Student: The target is a CheW-like domain-containing protein: MKIQLIDESQFKQIKGIRQIIVHDHARKFASLDLDNLETLGLSWRSDLIEPLIMLSSDHSIAWIGVDQQLVALDLEQEKISVALPLNSNVVQILTSTSLTIVLTELELLLFNSDRSIRSIKGLPDIGSEILLQGTNLIVNLLEGNSLILDIETGIFKEPAMASFF

The starting minibinder is: LREELDELAALAREVARRLGDEEAEAEFELENGERITARITPYGSPSAPGHRRYIVQAKSMADGADPITFVVTVPASAR

Computed backbone of the complex, before any changes:
């Protein structure tokens, strides 16, 4: 798996059907070489951000996020399985055997292993990091507070509920 | 990679133009004869005034097909 920064002229030489992420007024461009696929194109706006690229646990799916675009690519079928222009910037992609979890600044997206949507949750503040510990997803917020989501039930745990531990 | 997605998006957009805050289920037939079921769901606040966004989860009726998930944007037709 290789990603290379390219210029706009080189990006435009990539076939349109292989430009999997495109942003209006893009300032940054990259080619992406995944195993057994022809070169893919990415474009985005932010100078200080690199594309996030995560493989599923069995390496059959590539999850790609940059700025406000999220794509999941089925590597064997060479087909886009997810293509979402999001409401806020992608911050992190976390893959497990049964779920893929995408943190954006304002939302938390959970996908089943078949890339169907399991849940989309709004965040009360800007999300900065996620960490999965068993069935508990810890969501750190920019201000320093954290939320805990039970990924099986889709329910956030309340701090007061822990008084009997 | 994007050819099937563009056709599905065009079909889903026609259904979405009639939706407000409600979900819809639809069936489409692609030019190649493939039959697709889709669920179309409102998604978030509009990023552009006068437009609505919808998540489309589409699946071929063929055995063993995985769904494809994408977004369509349409003008708000109710004024």

Tutor: All structures and changes in binding here are predicted, not measured.

Student: Binder I55, in strand 3, rests against target I117. Would dropping I55P from the panel mean missing a better predicted binder?

Tutor: No, drop it; predicted binding declines. The complex no longer has a reliable pose. Proline lacks a backbone NH and fits strands poorly, so it probably distorts the strand facing target I117.

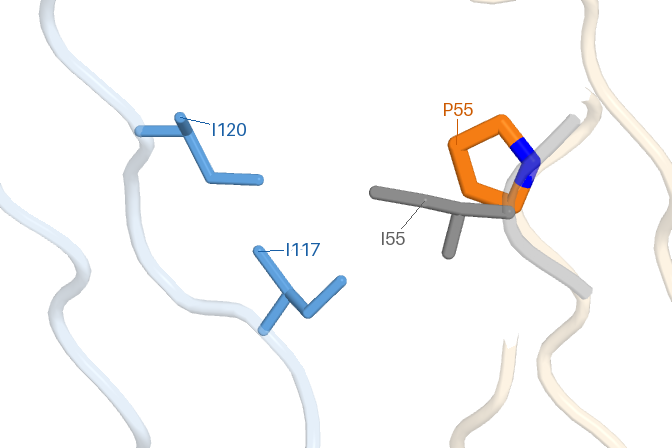
Binder I55P near target I117 and I120, with the old side chain gray, the new one orange and target residues blue. Each close-up shows one of several predicted models, with close polar atoms joined by dashes; the text follows the consensus of the predictions, so the two can differ.

Student: Binder loop residue E4 forms a salt bridge with target K79. Will E4R let the modelled binder engage more strongly?

Tutor: No, about as strongly in the prediction. Arginine finds no lasting partner, and some packing by binder L1, F70 and V71 disappears. The salt bridge seems to contribute little.

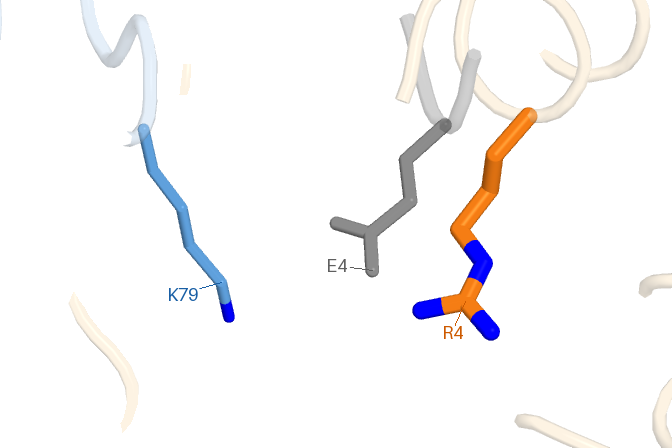
Binder E4R beside target K79.

Student: Binder L1, in the N-terminal loop, lies against target E78 and K79. Does L1F reduce predicted binding?

Tutor: No, predicted binding holds. The ring keeps those neighbors and adds target R18, I20, L40, L73 and I80, but touching more surface brings no clear benefit.

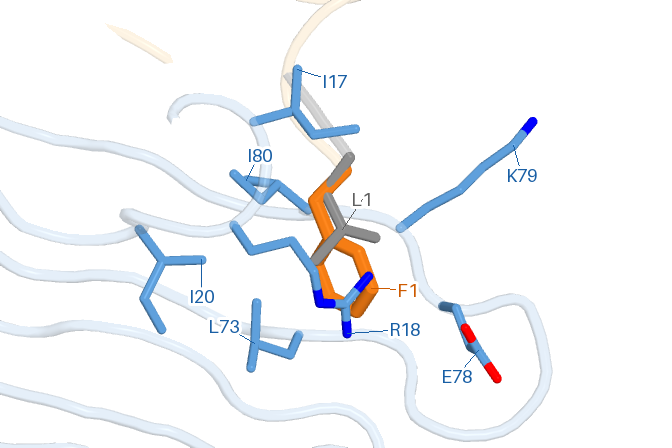
Binder L1F among target R18, I20, L73, E78, K79 and I80.

Student: I'm tempted to skip L1I, at that same leucine beside target E78 and K79. Would I miss a predicted gain?

Tutor: No, it is expected to bind about the same. Isoleucine meets target E78 and I80, apparently an even trade between similar hydrophobic side chains.

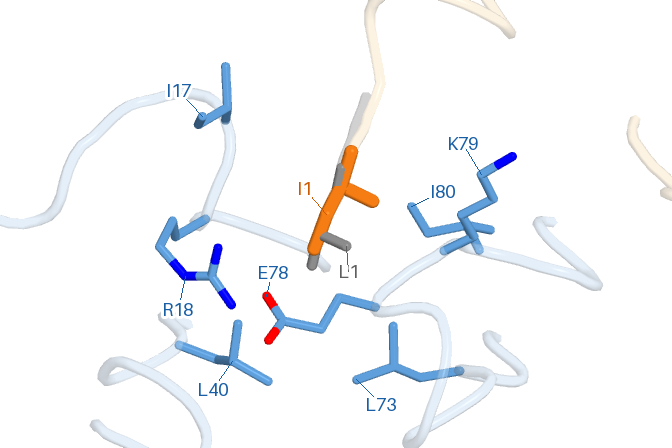
Binder L1I with nearby target residues, including E78, K79 and I80.

Student: Binder S45 sits in a loop without a consistent target partner. Will S45L strengthen the modelled interaction?

Tutor: No, computed binding is about the same. Leucine only grazes target N87, probably burying too little surface to matter. The starting sequence remains the working design.

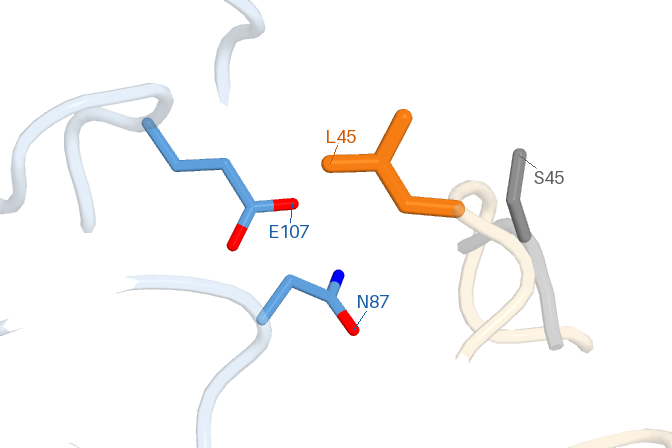
Binder S45L near target N87 and E107.

Student: Binder loop residue R2 leans on target I17. Binder T69, in strand 4, pairs its backbone with target S81 and A83 and contacts L84 and I117. Does R2W/T69V reduce predicted binding?

Tutor: No, it greatly increases predicted binding, and both substitutions enter the working design. Tryptophan settles against target L73, E78, K79 and I80. Valine preserves threonine's backbone hydrogen bonds and packing, and adds target V82. Binder E4 loses its salt bridge, and binder L1 and F70 lose some packing.

Valine suits strands and replaces a hydroxyl with a methyl among nonpolar neighbors, while tryptophan offers a broad hydrophobic face. Either could help; this step cannot separate them.

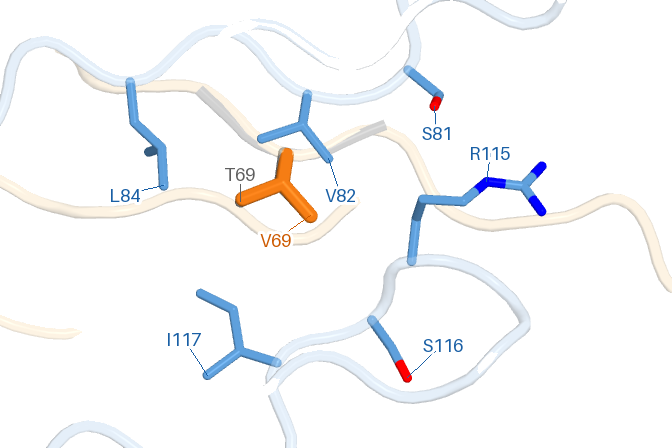
Binder T69V among target S81, V82, L84, R115, S116 and I117.

Student: Binder F70, in strand 4, only brushes target A83 and L84. Would leaving out F70I cost me a better predicted binder?

Tutor: No, leave it out; predicted binding falls sharply. Isoleucine brushes the same residues, and binder W2, L5 and V71 even gain packing. The contacts do not explain the decline.

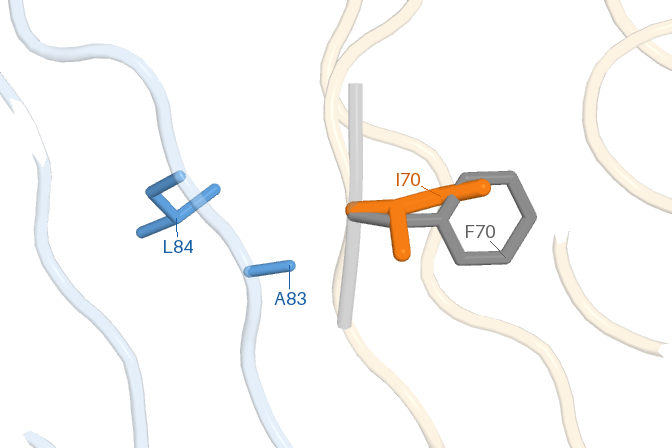
Binder F70I beside target A83 and L84.

Student: Binder Q57, in strand 3, lies against target I117 and hydrogen-bonds to its backbone. Will Q57L let the modelled binder engage more strongly?

Tutor: No, far less strongly in the prediction, and its placement becomes uncertain. Leucine's side chain cannot hydrogen-bond, which suggests that glutamine's amide helps anchor the binder even beside a hydrophobic residue.

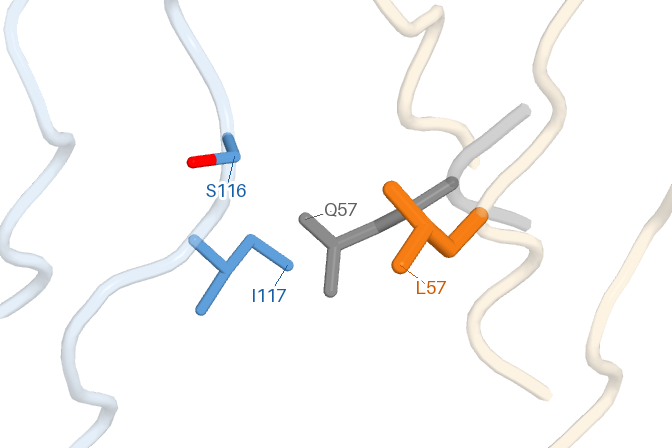
Binder Q57L near target S116 and I117.

Student: Binder loop residue G44 makes only glancing contact with target N87. Does G44P reduce computed binding?

Tutor: No, computed binding increases, so G44P joins the working design. The backbone at this position now hydrogen-bonds to target N87. Proline is much less flexible than glycine and may hold the loop in a suitable shape.

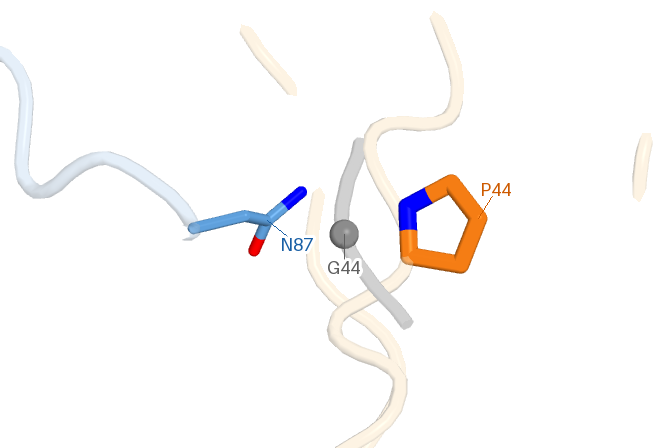
Binder G44P beside target N87.

Student: Binder L1 now just grazes target K79. If I omit L1F in this background, do I miss a predicted improvement?

Tutor: No, expected binding is about the same. Phenylalanine reaches target L40, E78, K79 and I80, but a chain end may be too mobile to profit. Leucine stays.

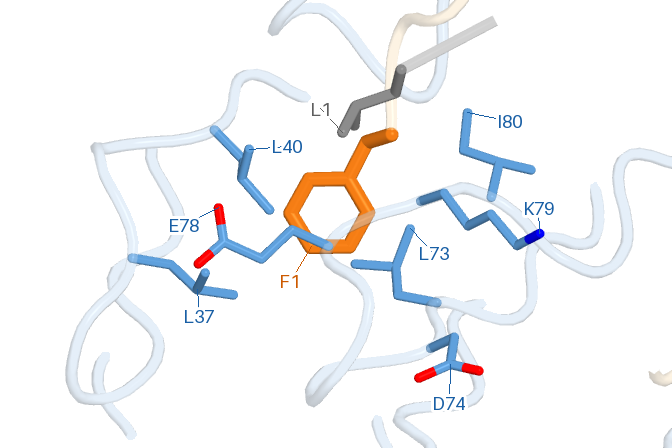
Binder L1F with surrounding target residues, including L40, E78, K79 and I80.

Student: Binder F70 still has only a light touch on target A83 and L84. Will F70V make the modelled binder hold more tightly?

Tutor: No, far less tightly in the prediction. Valine makes the same faint contacts. Binder W2 trades target A83 for I17, binder E4 regains its salt bridge, binder L5 meets target I80, and binder Y43 leaves target L86. These mixed shifts offer no clear explanation. Since isoleucine also fares badly, the aromatic ring may support the binder's own fold.

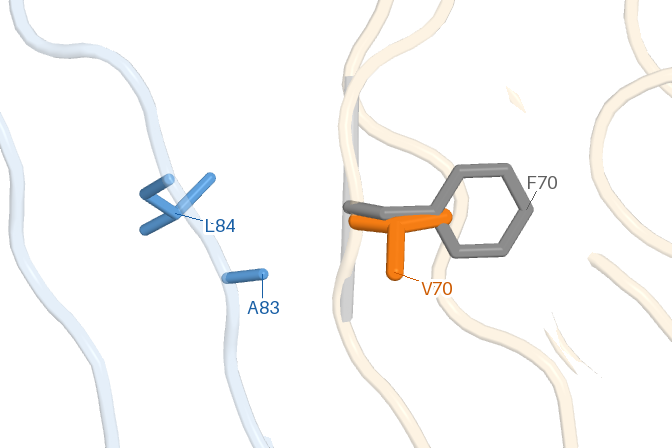
Binder F70V beside target A83 and L84.

Student: Does L1M, replacing the binder leucine that skims target K79, reduce predicted binding?

Tutor: No, predicted binding holds. Methionine scarcely reaches target I17, and binder W2 loses its packing against target A83. The first residue again seems to carry little of the interface.

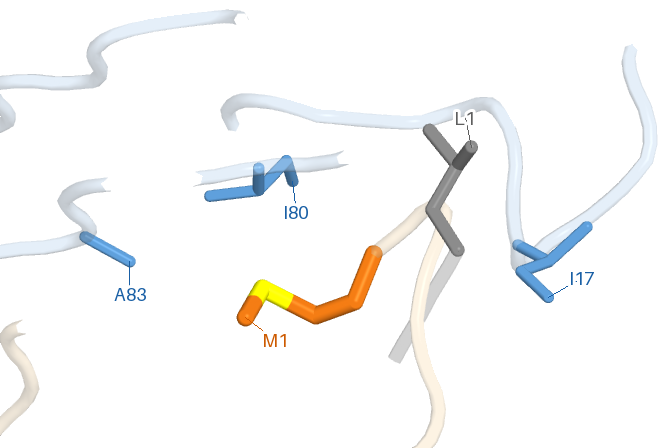
Binder L1M near target I17, I80 and A83, with the old binder laid onto the new pose.

Student: Binder L1 grazes target K79, while the backbone of binder P44 hydrogen-bonds to target N87. Would dropping L1Y/P44Y mean missing a better predicted binder?

Tutor: No, drop it; predicted binding declines. Binder Y1 rests against target E78 and K79, and binder Y44 keeps the backbone bond. Binder S45 gains a hydrogen bond to target N87, but binder R53 loses its bonds to target P85 and N87, and binder Y43 slips off target L86.

Position 1 has tolerated other substitutions, so I suspect the loss of proline's rigidity, although this step does not isolate it.

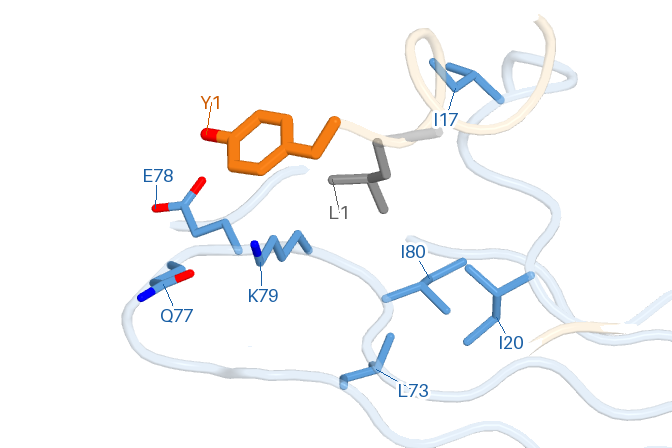
Binder L1Y with nearby target residues, including E78, K79 and I80.

Student: Binder V71, in strand 4, sits against target P85. Will V71M let the modelled binder engage more strongly?

Tutor: Yes, more strongly in the prediction, and V71M enters the working design. Methionine covers both target L84 and P85, while binder Y43 and S45 gain hydrogen bonds to target N87. A longer, flexible side chain probably follows this nonpolar patch better than valine can.

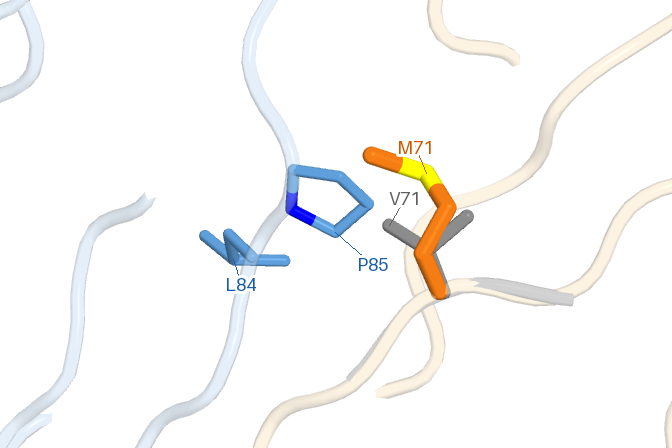
Binder V71M beside target L84 and P85.

Student: Binder loop residue D66 forms a salt bridge with target R115 but lies near the like charge of target D114. Binder V69 pairs with the backbone of target S81 and A83 and contacts target V82, L84 and I117. Does D66R/V69S reduce computed binding?

Tutor: Yes, it reduces computed binding. Arginine forms salt bridges with target D74 and E76 and touches Q77, but now faces a like charge in target R115. Serine keeps the backbone bonds and target V82 while losing L84 and I117, and binder M71 also loses target L84. Charge repulsion, thinner hydrophobic packing or both could be responsible.

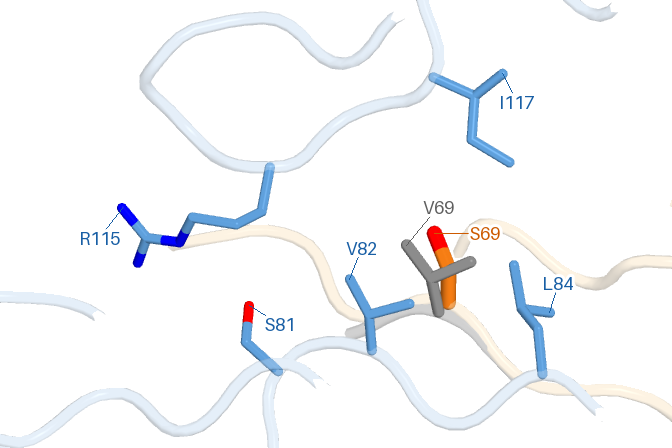
Binder V69S among target S81, V82, L84, R115 and I117.

Student: Binder M71 spans target L84 and P85. I'm tempted to skip M71F. Would I miss a predicted gain?

Tutor: No, skip it; predicted binding drops steeply. Phenylalanine keeps only target P85. Binder P46 and R53 gain some packing, but binder Y43 loses target L86 and its hydrogen bonds to target N87. The rigid ring may fit poorly where methionine can bend, disturbing the neighboring loop.

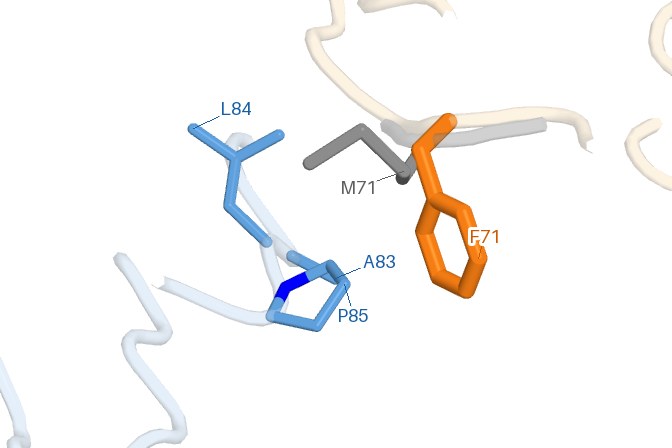
Binder M71F near target A83, L84 and P85.

Student: Binder loop residue Y43 lies against target L86, N87 and E107, hydrogen-bonding to the latter two. Will Y43Q strengthen the modelled interaction?

Tutor: No, predicted binding is far weaker. Glutamine only skims target I120. Binder S45 loses its bond to target N87, though binder P46 now rests against that residue. Tyrosine probably supplies a combination of aromatic surface and hydrogen-bonding reach that glutamine cannot match.

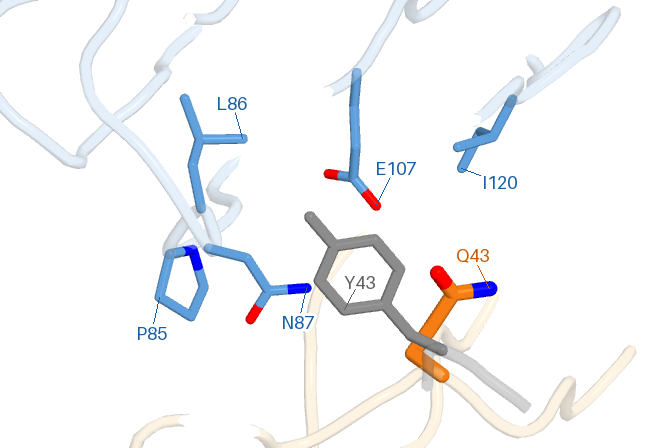
Binder Y43Q among target P85, L86, N87, E107 and I120.

Student: Which design comes out best overall?

Tutor: The working design with R2W/G44P/T69V/V71M, which has a confidently modelled interface and is predicted to bind far better than the start. Its sequence is: LWEELDELAALAREVARRLGDEEAEAEFELENGERITARITPYPSPSAPGHRRYIVQAKSMADGADPIVFMVTVPASAR

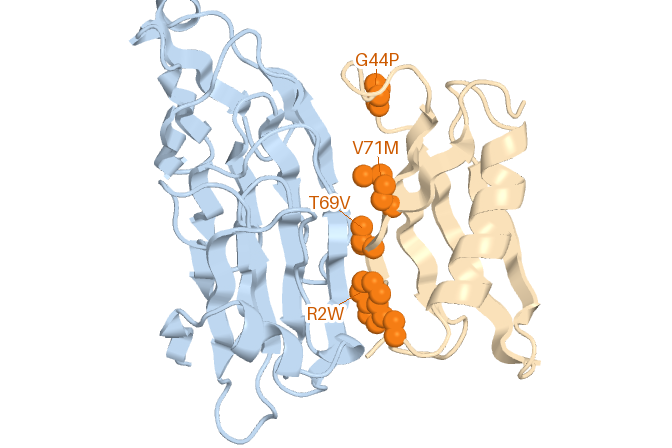
The whole final complex, with the target pale blue, the binder pale orange and side chains that differ from the start as orange spheres.

Student: What does this target want from a binder?

Tutor: The predictions favor a binder strand paired with the backbone of target S81 and A83, with nonpolar side chains covering target V82, L84, P85 and I117. Binder I55, V69 and the flexible M71 supply these, and binder W2 adds packing against target I80 and A83, though its benefit is never separated from that of V69.

They also favor polar anchors: binder Q57 bonded to the backbone of target I117, and binder Y43 to target N87 and E107. A rigid proline suits binder position 44, with binder S45 and R53 also bonding to target N87.

On the binder, the predictions argue against proline at 55, leucine at 57, glutamine at 43, phenylalanine at 71, and smaller branched residues in place of F70, as well as the pairs L1Y/P44Y and D66R/V69S. The single substitutions at 1, 4 and 45 leave predicted binding about level, even when they add contacts.